A binder for this site on phosphoenolpyruvate--glycerone phosphotransferase, from the Terrabacteria group, faces a problem of mixed chemistry. Helices and loops present hydrophobic side chains among charged and polar ones. Covering the former is generally favorable, whereas stripping water from the latter costs energy unless they find new partners.

The target sequence is: MTVSLVIVSHSERLAHGVAELAGQMAQGEVTIAVAGGSADGSLGTSIDKVMDALQQANSPDGTLVLLDLGSAVMTTEMAIEALAPEQAERIKISSAPLVEGAVIAAVEASTGSNLDEVAQAAEGAVMVPKVRDKESE

The starting binder, a nanobody, is: QVQLQESGGGLVQPGGSLRLSCAASGFVGSIYLMRWYRQAPGEEREFVAFIKLSGGRTNYADSVKGRFTISRDNGKNTLYLQMNSLKPEDTAVYFCVALTRMLEQSWGQGTQVTVSS

All structures and binding outcomes here are computed predictions, not measurements. Numbering is sequential along each chain rather than by an antibody scheme, and residues belong to the binder unless labelled as the target's. Each candidate is built on and compared with the incumbent, the best design so far. We begin with a nanobody that cannot be placed reliably on the target.

Tyr32Glu/Met102Tyr is predicted to stabilize the complex and becomes the incumbent. In CDR3, Tyr102 lies against target Pro129 and Arg132, while Glu32 in CDR1 has no lasting contact. An aromatic face suits both a proline ring and an arginine side chain, although either change could be responsible.

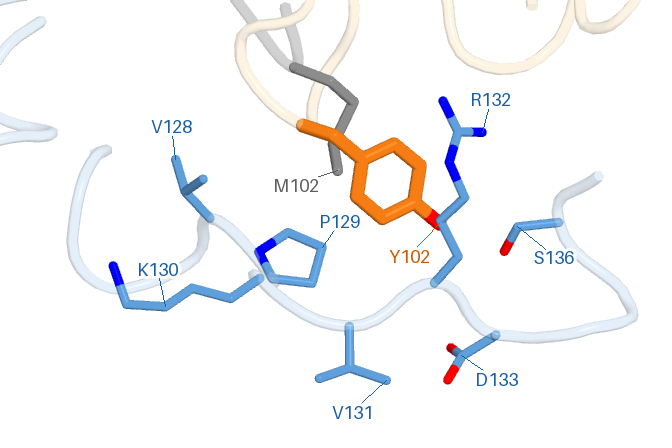
Met102Tyr near target Pro129 and Arg132, with the old side chain gray, the new one orange and target residues blue. These views use one predicted model apiece and draw its polar contacts as dashes; the text counts only contacts that most of the models share.

The predicted outcome of Phe27Leu/Phe50Ala is a large loss of binding, so the incumbent stays. Phe27 rests on target Arg132 and Glu137, and Phe50 on target Thr111. With both rings removed, no dependable binding mode emerges, suggesting that at least one supplies needed packing.

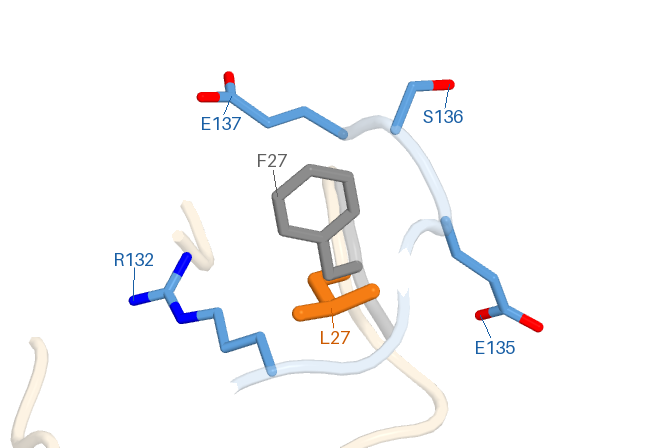
Phe27Leu beside target Arg132 and Glu137.

When Lys52Tyr/Tyr102His is introduced, modelled binding declines sharply. The incumbent's Lys52, in CDR2, forms a salt bridge with target Glu108, which neutral tyrosine cannot reproduce. Histidine also offers target Pro129 and Arg132 a smaller ring. Either could explain why this candidate has no clear placement.

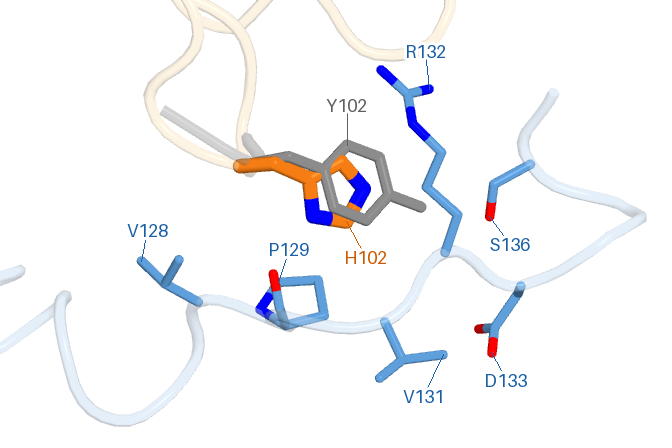
Tyr102His, laid onto the earlier design's pose, near target Pro129 and Arg132.

For Arg57Leu/Leu103Ser, the prediction is greatly reduced binding. Arg57 pairs with target Glu108 and hydrogen-bonds to target Ser113, while Leu103 nestles among target Glu100, Val103, Ile104 and Val128. The candidate finds no convincing position, plausibly because it offers hydrocarbon to polar partners and a small hydroxyl to a mostly hydrophobic patch.

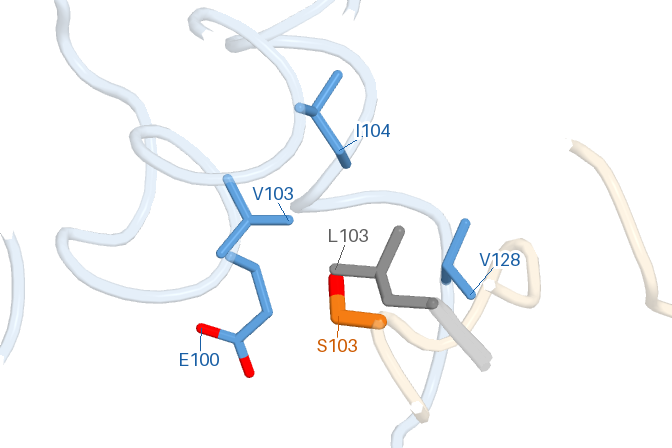
Leu103Ser among target Glu100, Val103, Ile104 and Val128.

Leu99Phe/Arg101Ser stabilizes the modelled complex and is carried forward. Leu99 only grazes target Met25, whereas Phe99 covers target Val103 and Val107. Position 101 touches the target lightly before and after. Added hydrophobic burial may explain the gain, though neither change is isolated. It comes despite Arg57 losing its salt bridge and Tyr37 and Phe47 each losing a contact, while Leu33 now reaches target Thr111.

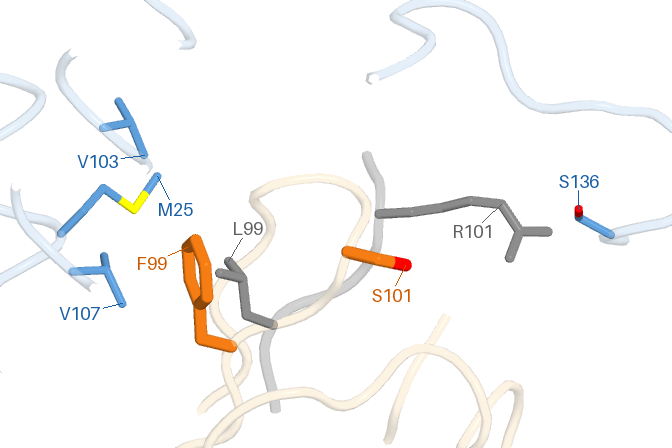
Leu99Phe/Arg101Ser with target Met25, Val103, Val107 and Ser136.

The computed outcome of Phe27His/Arg35Met is a large loss of binding. Phe27 now merely brushes target Arg132, but Arg35 in CDR1 hydrogen-bonds to the backbone of target Met25. Methionine's side chain cannot donate that bond, which may be why the candidate's placement becomes uncertain.

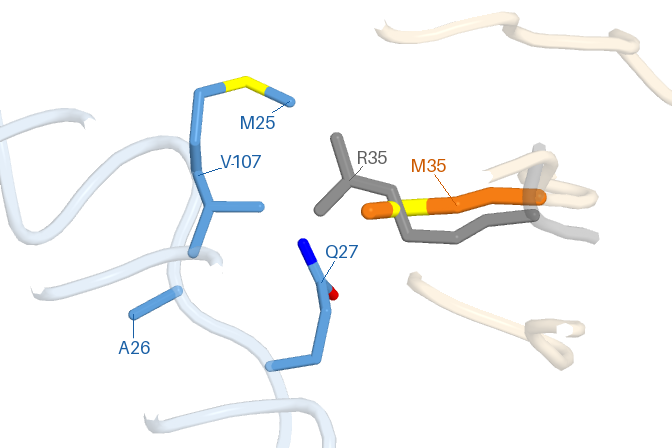
Arg35Met near target Met25, Ala26 and Gln27.

When Arg35Ile/Phe50His enters the incumbent, predicted binding falls steeply. Ile35 loses the backbone bond and finds no regular partner. His50 sits against target Ser110, whereas Phe50 meets target Thr111, which Leu33 also leaves. A new contact between Phe99 and target Met25 apparently cannot compensate.

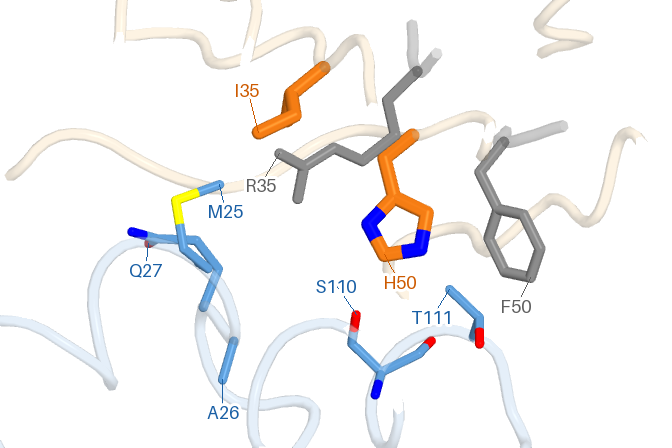
Arg35Ile/Phe50His with target Met25, Ser110 and Thr111.

Consider Arg35Ile/Glu104Asp: the prediction is much weaker binding. Ile35 trades the backbone bond for a glancing touch on target Val107. Glu104 forms a salt bridge with target Arg132 that Asp104 lacks, probably because it is one methylene shorter. Preserving charge does not guarantee reach, and contacts gained by Phe27 and Arg45 do not rescue the candidate.

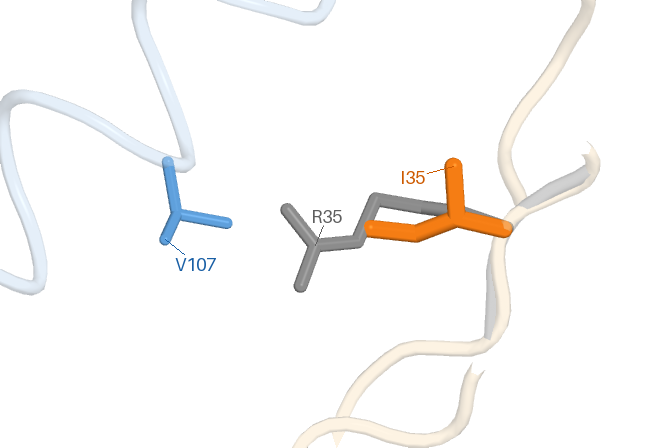
Arg35Ile near target Val107, with the old binder laid onto the new pose.

Gly55Asp/Gln105Leu is computed to stabilize the complex and gives the new incumbent. Position 55 has no persistent contact in either form. Both Gln105 and Leu105 lie against target Met25, and leucine is plausibly the better match for that nonpolar side chain, though Asp55 could contribute indirectly.

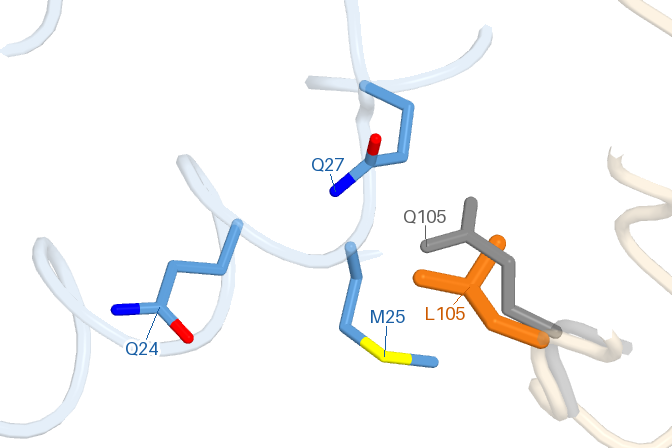
Gln105Leu beside target Gln24, Met25 and Gln27.

The expected outcome of Leu33Phe/Lys52Arg is a large loss of binding. Leu33 and Lys52 both touch target Thr111, and the lysine also bonds to target Glu108 and Ser113. Each replacement keeps its chemical class but adds bulk, so crowding may explain the absence of a credible binding mode.

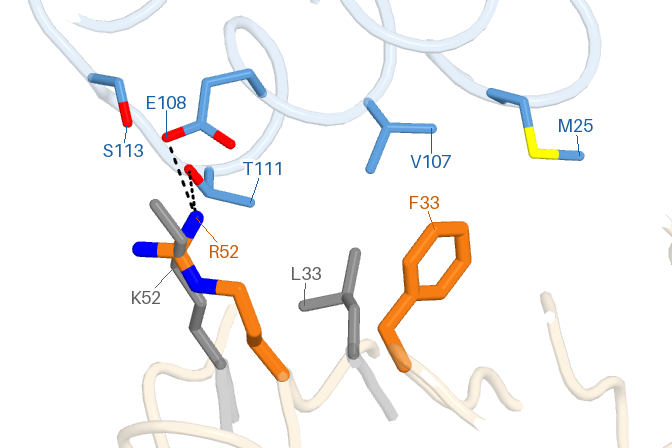
Leu33Phe/Lys52Arg with target Glu108, Thr111 and Ser113.

When Glu32Gln/Leu33Val is introduced, predicted binding holds steady, and the incumbent is retained. Position 32 still has no stable partner, and Val33 keeps leucine's contact with target Thr111. A smaller aliphatic group seems sufficient here.

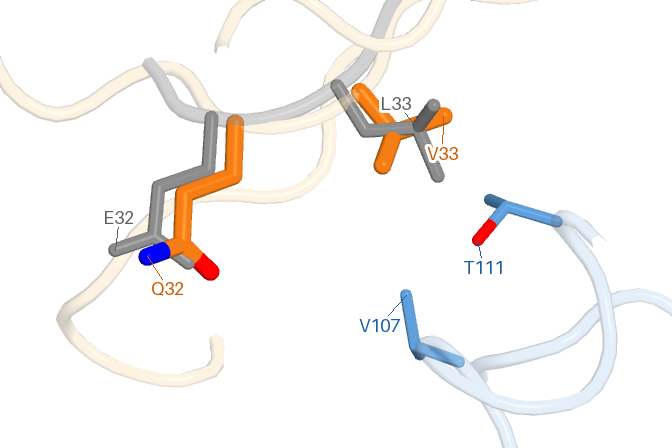
Glu32Gln/Leu33Val near target Val107 and Thr111.

For Tyr102Ala/Leu103Lys, the prediction is far weaker binding. Ala102 gives up the ring's packing on target Pro129 and Arg132 and only skims target Val128. Lys103 still meets target Ile104 and Val128, but loses target Glu100, probably leaving its charge poorly compensated. The binder shifts, gaining contacts with target Met25 and losing others with target Gln27 and Val103.

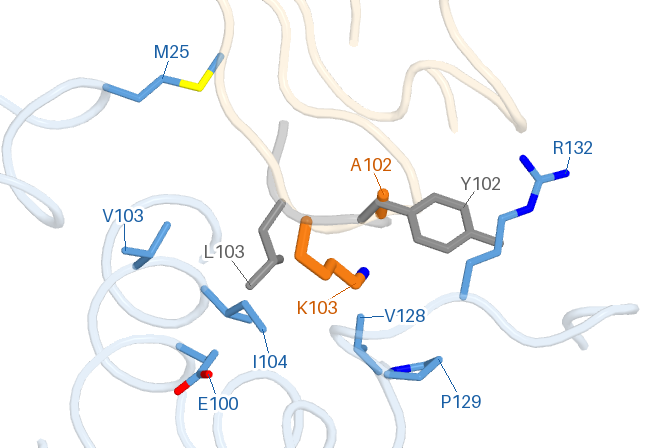
Tyr102Ala/Leu103Lys with target Glu100, Ile104, Val128, Pro129 and Arg132.

Phe99Leu/Tyr102Trp strongly destabilizes the modelled complex. Leu99 keeps target Met25 and Val107 but no longer reaches target Val103. Trp102 retains tyrosine's partners and adds target Val131, so an extra contact is no assurance of improvement. The result fits a preference for Phe99, though tryptophan may also fit poorly.

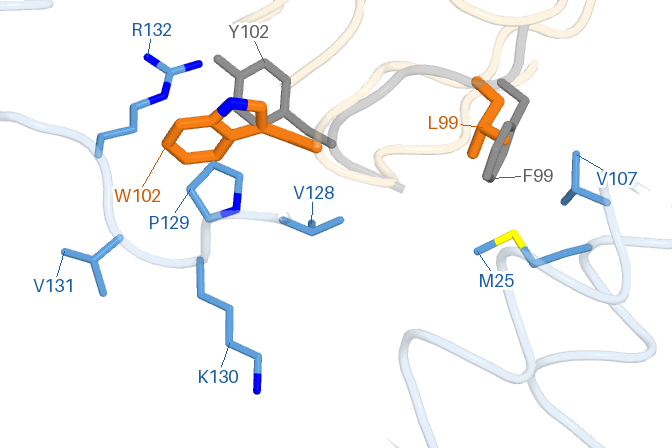
Phe99Leu/Tyr102Trp with target Met25, Val107, Pro129, Val131 and Arg132.

The predicted outcome of Glu32Gln/Thr58Ile is a gain in binding, and both changes are kept. Neither position consistently touches the target before or after, so their contacts do not explain the result. Elsewhere, Tyr102 gains a hydrogen bond to target Ser136, perhaps through an indirect adjustment.

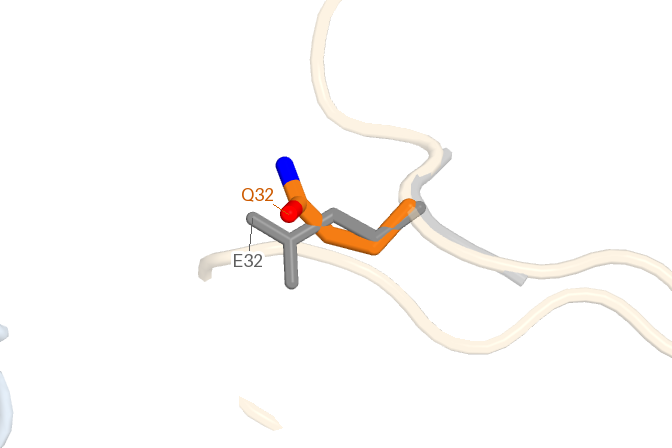
Glu32Gln, with no target residue close enough to be drawn.

When Leu33Tyr/Leu103Lys is introduced, computed binding drops sharply. Leu33's contact with target Thr111 and Leu103's with the patch around target Ile104 give way to an unresolved placement. A bulky ring at 33 or a charge against hydrocarbon at 103 could be the cause, and both echo earlier losses.

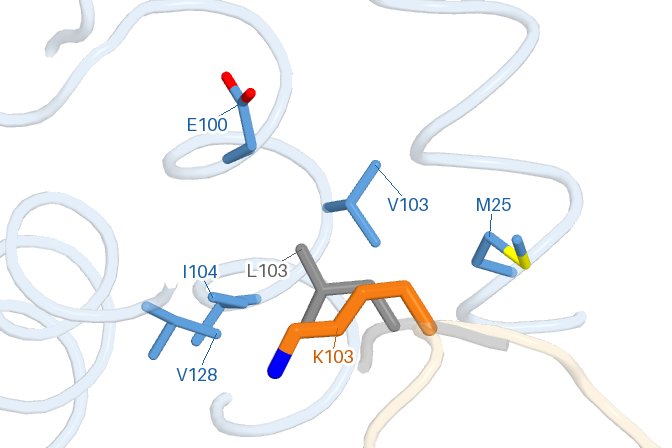
Leu103Lys among target Glu100, Val103, Ile104 and Val128.

Take Arg35Tyr/Tyr102Met: the prediction is greatly reduced binding. In this incumbent, Arg35 hydrogen-bonds to target Ser110 and the backbone of target Ala26, whereas Tyr35 makes only faint contacts. Met102 still covers target Pro129 and Arg132 but lacks the bond to target Ser136. Lost hydrogen bonding is a reasonable explanation, although contacts also rearrange elsewhere.

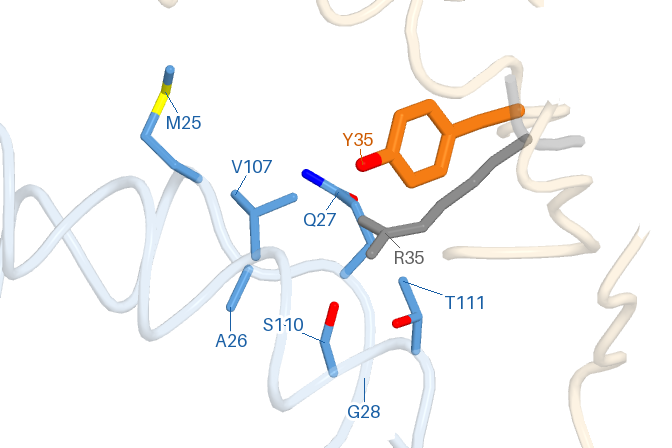
Arg35Tyr near target Met25, Ala26, Gln27, Val107 and Ser110.

Lys52Ser/Tyr102Trp is predicted to destabilize the complex severely. Short, neutral Ser52 loses lysine's contacts with target Glu108, Thr111 and Ser113. Trp102 stays on target Pro129 and Arg132 without bonding to target Ser136, and Leu103 leaves target Val103. The missing salt bridge is a likely cost, but tryptophan may share the blame.

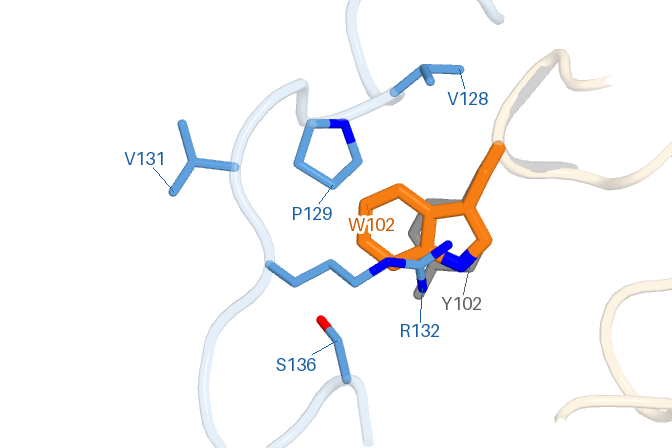
Tyr102Trp beside target Pro129, Arg132 and Ser136.

The best design overall carries Tyr32Gln/Gly55Asp/Thr58Ile/Leu99Phe/Arg101Ser/Met102Tyr/Gln105Leu. It has a confidently modelled interface and is predicted to bind far better than the start.

Its sequence is: QVQLQESGGGLVQPGGSLRLSCAASGFVGSIQLMRWYRQAPGEEREFVAFIKLSDGRINYADSVKGRFTISRDNGKNTLYLQMNSLKPEDTAVYFCVAFTSYLELSWGQGTQVTVSS

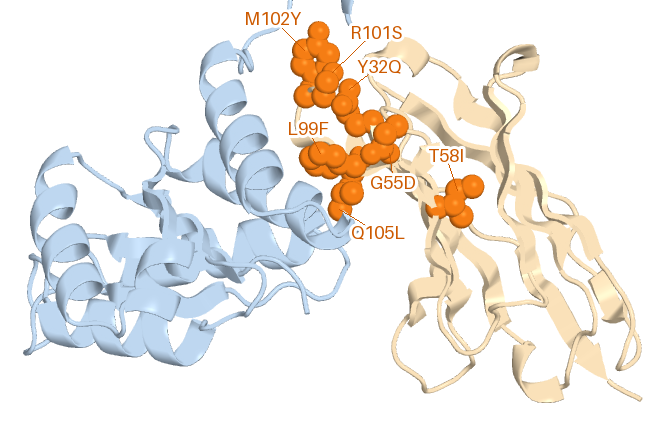
The whole final complex, with the target pale blue, the binder pale orange and side chains that differ from the start as orange spheres.

For this target, the predictions favor a largely hydrophobic CDR3: Phe99 on target Val103 and Val107, Leu103 in the patch around target Ile104, and Leu105 on target Met25. At 102 they favor tyrosine, whose ring covers target Pro129 and Arg132 and which also hydrogen-bonds to target Ser136. Around this core they favor long, charged side chains: Arg35 for target Ser110 and the backbone near target Ala26, Lys52 for target Glu108, Arg57 for target Ser113, and Glu104 for target Arg132. Phe50 and a modest aliphatic residue at 33 cover target Thr111.

Because the changes come in pairs, these individual preferences remain inferences. With that caution, the predictions argue against rings at 33, polar or charged groups at 103, a shorter acid at 104, and replacing Arg35, Phe50, Lys52 or Tyr102, even with a close chemical relative.